Design review of a minibinder against a bacterial family 28 glycosyl transferase

Target sequence: MIFVTVGTQLAFDRLIEAVDVWAGNNPGETVFAQIGPGQYKPKNCTFADFVPPDKANELIRTADLIISHAGMGSILTALKYQKPILVLPRKASLGEHRNEHQLATAKWLGRKPGVFVADEANDIATILSSRSQLKSGDGISEYAQPAFTDRLKDCIDLA

Starting binder sequence: MNERMKQVVKILKKKIKKIKDPKERKRKEKELKFPEELYDDIEEEEFPLDSQTTKIFIELVAAQL

All structures and effects described here came from computational prediction, and binding was never measured.

Mutant 1 put leucine in place of binder Lys33, which had no steady target contact, and phenylalanine in place of the terminal Leu65, which lay against target Phe148. Computed binding was essentially unchanged, and the starting design remained the current lead. Leu33 reached target Trp108, while Phe65 kept the Phe148 contact and added a backbone hydrogen bond to target Gln145, with no net return.

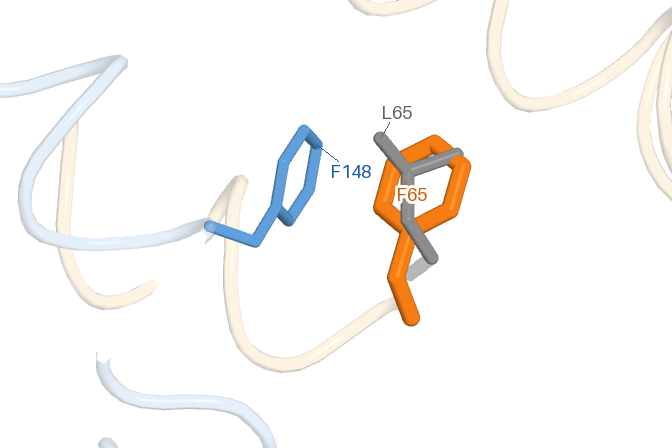
Phenylalanine in place of Leu65 beside target Phe148, with the old side chain gray, the new one orange and target residues blue. Each close-up shows one of several predicted models, with close polar atoms joined by dashes; some don't hold up in repeat predictions, and the text doesn't count them.

Mutant 2 had histidine in place of Asp41, a second-helix residue that grazed target His101, and leucine in place of Ile58, which met target Leu152 and Ile156 from the third helix. It tied with the current lead and was set aside. His41 rested on His101, whereas Leu58 retained only Ile156, so a small gain and loss may have cancelled.

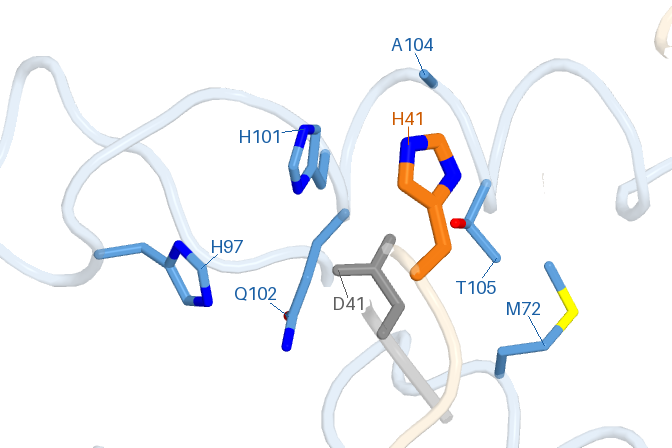
Histidine in place of Asp41, near target His97, His101 and Thr105.

Mutant 3 carried methionine in place of Glu46, which hydrogen-bonded to target Thr5 and touched Gly7, and glutamine in place of Ala62, which contacted target Phe148. The score barely moved, so neither swap was kept. Met46 settled against target Thr8, Gln34, Phe50 and Val51, and Gln62 added target Gln145. Packing by a long side chain may have compensated for the lost hydrogen bond.

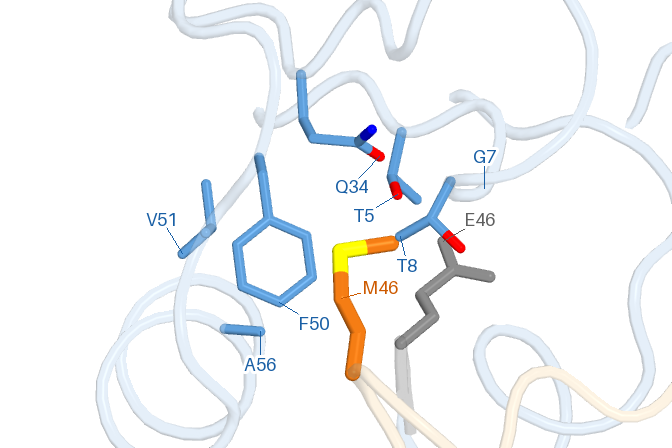
Methionine in place of Glu46, among target Thr5, Thr8, Gln34, Phe50 and Val51.

Mutant 4 introduced leucine in place of Ile11, on the first helix against target Cys155, and isoleucine in place of Val61, on the third against target Trp108. It was superior by the score and became the current lead. Leu11 moved to target Ala159, Ile61 only brushed Trp108, and binder Leu12 left target Phe148. These contacts did not explain the gain, and neither swap was tested alone.

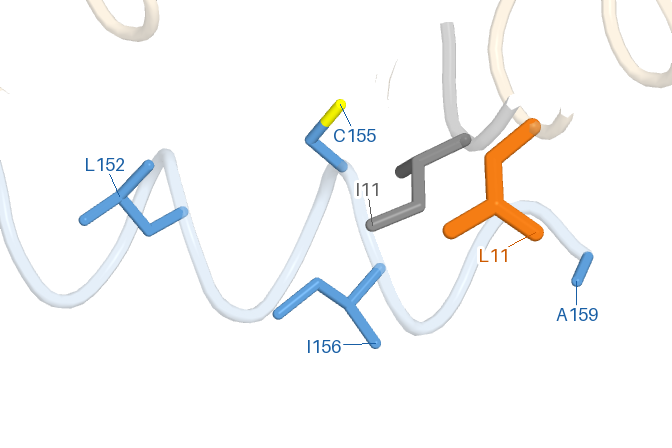
Leucine in place of Ile11, with target Leu152, Cys155, Ile156 and Ala159.

Mutant 5 had valine in place of Leu38, which spanned target Met72 and Trp108, and serine in place of Glu59, which touched target Phe148. Computed binding held level, and the current lead stayed. The binder shifted, with Val38 holding only Met72 and Ser59 meeting target Ile140. New first-helix contacts near the target's C-terminus may have offset what the smaller side chains gave up.

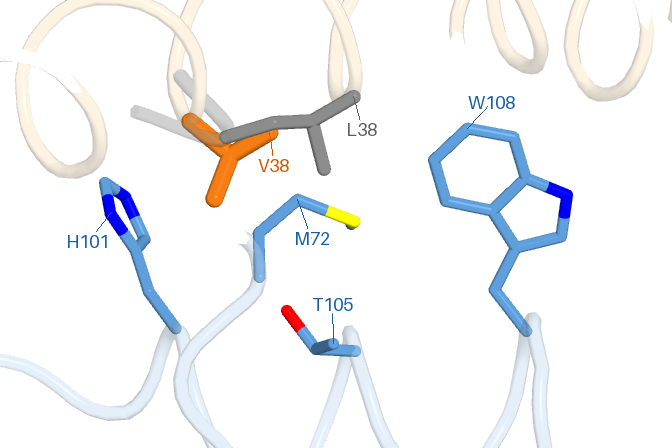
Valine in place of Leu38, near target Met72, His101 and Trp108.

Mutant 6 combined aspartate in place of Glu46, then hydrogen-bonded to target Thr5 and Gln34, with glutamate in place of Lys55, which had no lasting contact. Computed binding went down, and both swaps were dropped. In a shifted pose, Asp46 lay on target Gly7 and Thr8 without those bonds, while Glu55 formed a salt bridge with target Lys153. Since methionine had been tolerated at 46, reach perhaps mattered more than charge there, although the charge reversal at 55 could also have been responsible.

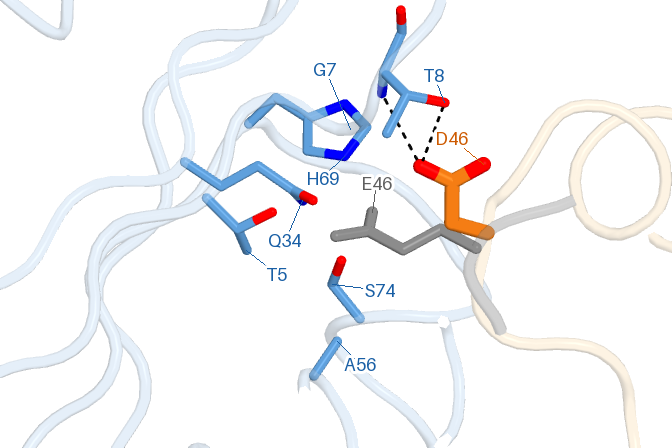
Aspartate in place of Glu46, near target Thr5, Gly7, Thr8 and Gln34.

Mutant 7 used arginine in place of Lys18, which made no steady contact, and isoleucine in place of Ala63, which skimmed target Arg151. The pair was computed to be unfavorable and was discarded. Arg18 remained unengaged, and Ile63 pressed on target Tyr143 and Ala144 as the binder moved. Its branched bulk may have displaced the third helix, and it also suits a helix less well than alanine does.

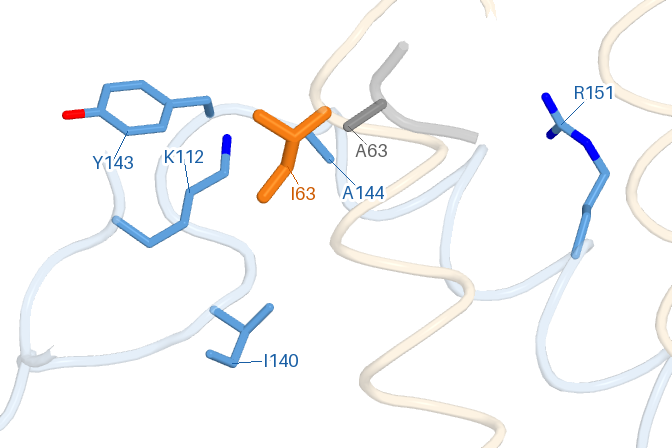
Isoleucine in place of Ala63, beside target Tyr143, Ala144 and Arg151.

Mutant 8 put tyrosine in place of Leu38, on target Met72 and Trp108, and threonine in place of Phe47, a loop residue nestled among target Ala56, Ile60, Gly73, Ser74 and Thr77. It proved inferior by the score, leaving the current lead standing. The pose changed and Tyr38 added target Thr105, but Thr47 made only glancing contact with target Pro53. Emptying the site filled by the phenyl ring was the likelier cost.

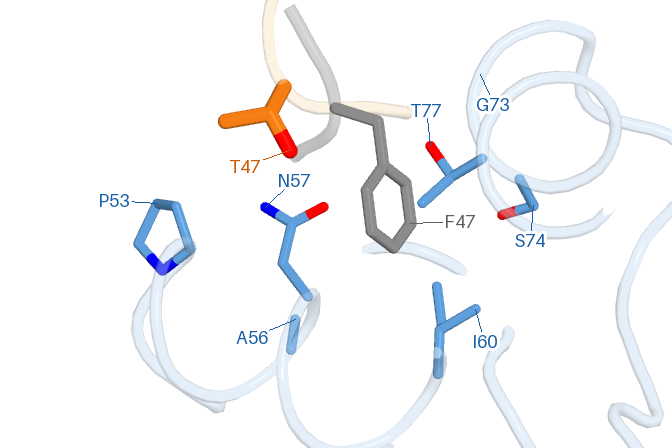
Threonine in place of Phe47, near target Pro53, Ala56, Ile60, Gly73 and Thr77.

Mutant 9 had lysine in place of Glu43, which sat against target His69 and Gly71, and valine in place of Leu60, which contacted target Trp108, Leu109 and Lys112. Computed binding fell, and the mutant was not retained. The binder repositioned, and Val60 kept the same partners while Lys43 had none. The charge reversal may have been at fault, though a looser fit by the shorter valine was also possible.

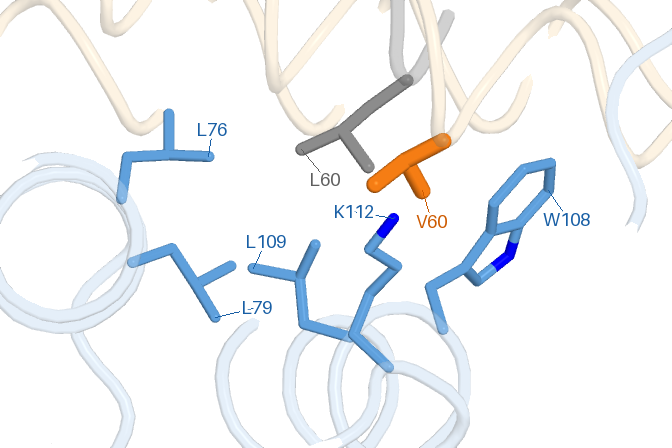
Valine in place of Leu60, beside target Trp108, Leu109 and Lys112.

Mutant 10 paired valine in place of Phe47, in its site between target Ala56 and Thr77, with serine in place of Glu59, on target Phe148. It was far inferior by the score and was rejected. In the altered pose, Val47 reached only target Gly73, and Ser59 scarcely met target Ala144 and Thr149. Ser59 had appeared in mutant 5 without a net penalty, which pointed to position 47 and a need for a large side chain there.

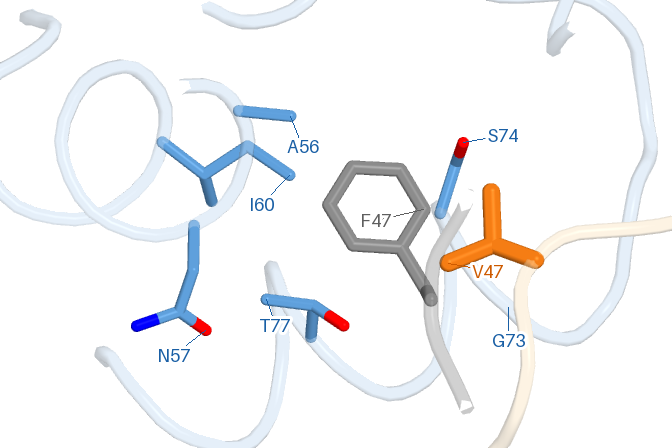
Valine in place of Phe47, near target Ala56, Ile60, Gly73 and Thr77.

Mutant 11 carried isoleucine in place of Asp50, the loop residue salt-bridged to target Lys80, and tyrosine in place of Phe57, which lay on target Met72 and Leu76. Computed binding dropped steeply, so the current lead was unchanged. The model could not place the binder reliably, leaving no contacts to interpret. Losing aspartate may have disturbed both the salt bridge and the loop, but this mutant could not separate the swaps.

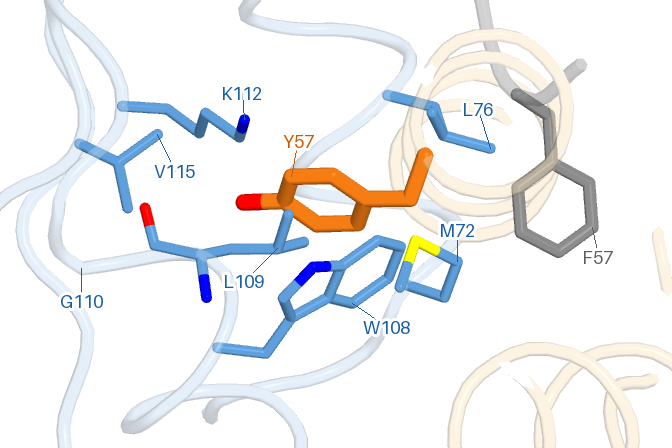
Tyrosine in place of Phe57, overlaid on the earlier design's pose near target Met72, Leu76 and Trp108.

Mutant 12 had glutamate in place of both Leu38, against target Met72 and Trp108, and Asp50, paired with target Lys80. This combination was computed to be highly unfavorable and went no further. Again no dependable pose emerged. A charge at 38 would have faced nonpolar side chains, a plausible penalty. Glu50 preserved the charge, so any harm there presumably came from its extra length.

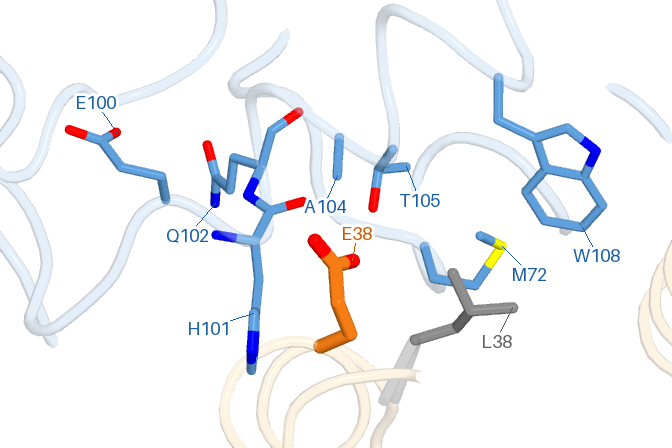
Glutamate in place of Leu38, overlaid on the earlier design's pose near target Met72, His101 and Trp108.

Mutant 13 introduced phenylalanine in place of Glu31 and glutamate in place of Asp41, second-helix residues that had no steady contacts in the current lead. Computed binding went up sharply, and this mutant took over as the current lead. The binder shifted, bringing Phe31 onto target Trp108, while Glu41 hydrogen-bonded to target Asn99 and His101. A nonpolar partner for the indole ring and an acid long enough to reach the polar loop both made chemical sense, but their shares of the gain were unknown.

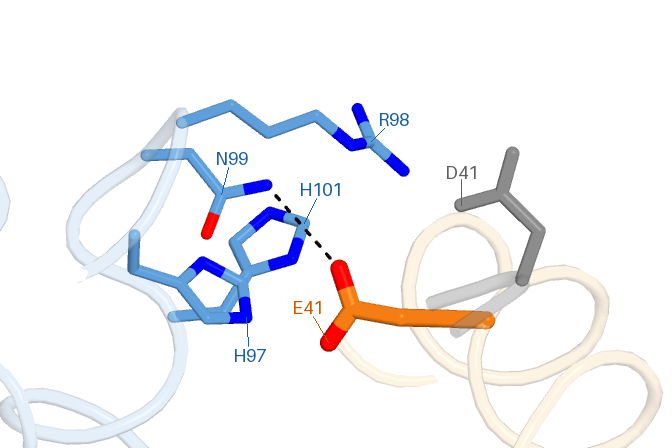
Glutamate in place of Asp41, with target His97, Arg98, Asn99 and His101.

Mutant 14 put histidine in place of Lys55, which now touched target Ile156 and formed a salt bridge with Asp157, and asparagine in place of Glu59, now on target Ile140. It was inferior by the score and was not adopted. His55 kept Ile156 without the salt bridge, Asn59 added target Ala144, and binder Arg4 lost its hydrogen bond to the Ile156 backbone. A weakened hold on the target's C-terminal helix was a possible cause.

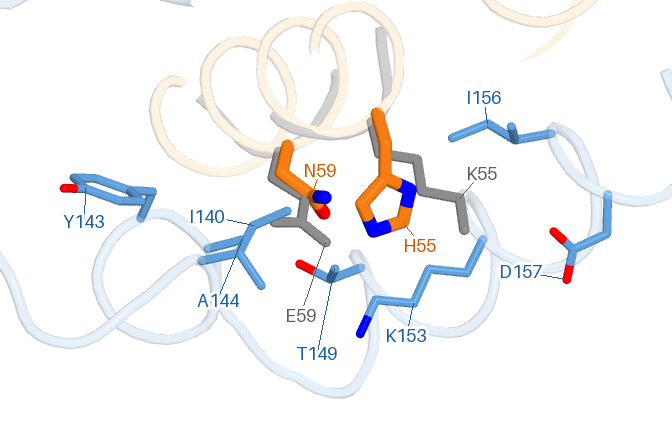
Histidine in place of Lys55 and asparagine in place of Glu59, near target Ile140, Ala144, Ile156 and Asp157.

Mutant 15 combined alanine in place of Pro35, on target Trp108, with tyrosine in place of Phe57, against target Met72, Leu76 and Trp108. Computed binding rose, making this the current lead. Ala35 had no steady contact, Tyr57 kept the same partners, and binder Ile42 gained target Gly73. Removing a proline may have regularized the second helix, though neither swap was isolated. The Lys55 salt bridge disappeared here too, so it was evidently dispensable. The tolerance of Tyr57 also cast suspicion on Ile50 in mutant 11, albeit in a different background.

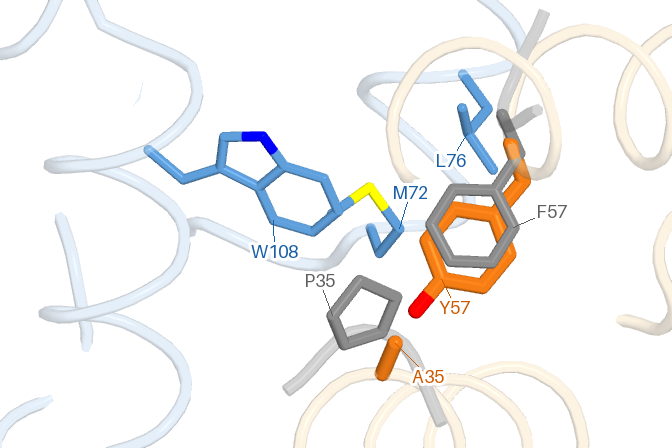
Alanine in place of Pro35 and tyrosine in place of Phe57, with target Met72, Leu76 and Trp108.

Mutant 16 had asparagine in place of Lys15, by then without a steady contact, and methionine in place of Phe31, on target Trp108. Computed binding stayed about the same, and the current lead was kept. Asn15 was likewise unengaged and Met31 still met Trp108, suggesting that a long nonpolar side chain could stand in for the ring.

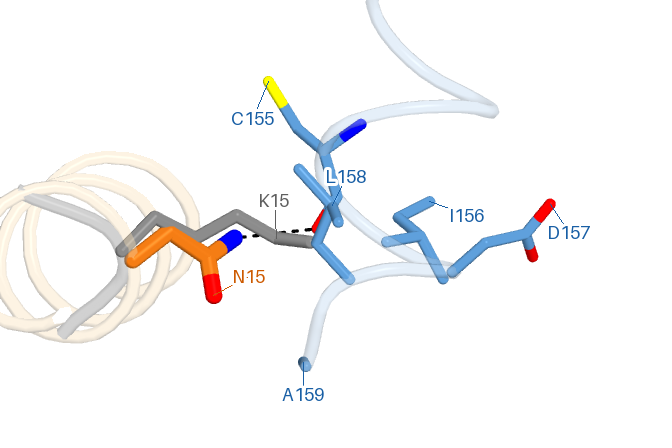
Asparagine in place of Lys15, near target Cys155, Ile156 and Ala159.

The best design overall was mutant 15, far superior to the start by the score and with a confidently predicted interface. It carried Leu11, Phe31, Ala35, Glu41, Tyr57 and Ile61.

Final binder sequence: MNERMKQVVKLLKKKIKKIKDPKERKRKEKFLKFAEELYDEIEEEEFPLDSQTTKIYIELIAAQL

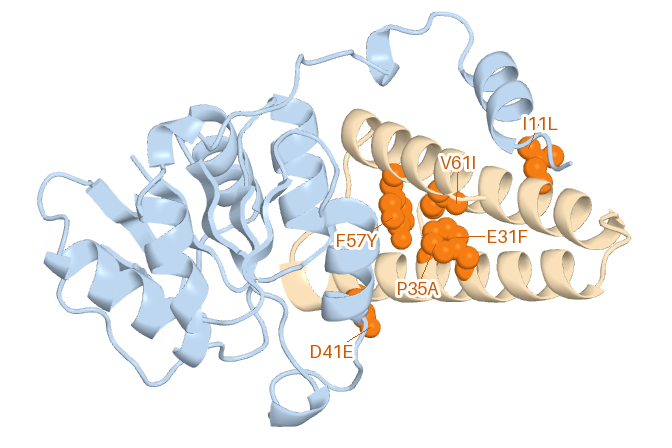
The final complex, with the target pale blue, the binder pale orange and side chains that differ from the start as orange spheres.

The predictions favored a nonpolar core covering target Met72, Leu76, Leu79, Trp108 and Leu109. Binder Phe31, Phe34, Tyr57, Leu60 and Ile61 gathered around Trp108, with methionine an apparent alternative at 31, while Ile42 covered Met72 and Ile56 met Leu76 and Leu79. Phe47 supplied a large ring by target Pro53 and Gly73, and Val8 and Leu11 rested on target Leu152.

Around that core, the predictions favored acidic side chains of suitable length. Binder Glu41, Glu44 and Glu45 paired with target Arg98, Glu37 and Glu41 hydrogen-bonded to target His101, Glu46 bonded to target His69 and Ser74, and Asp50 paired with target Lys80. They argued most clearly against a small residue at binder position 47. With less certainty, because the swaps came in pairs, they disfavored replacing Asp50 or Lys55, a charge at 38, lysine at 43, shortening 46 or 60, branched bulk at 63 and proline at 35.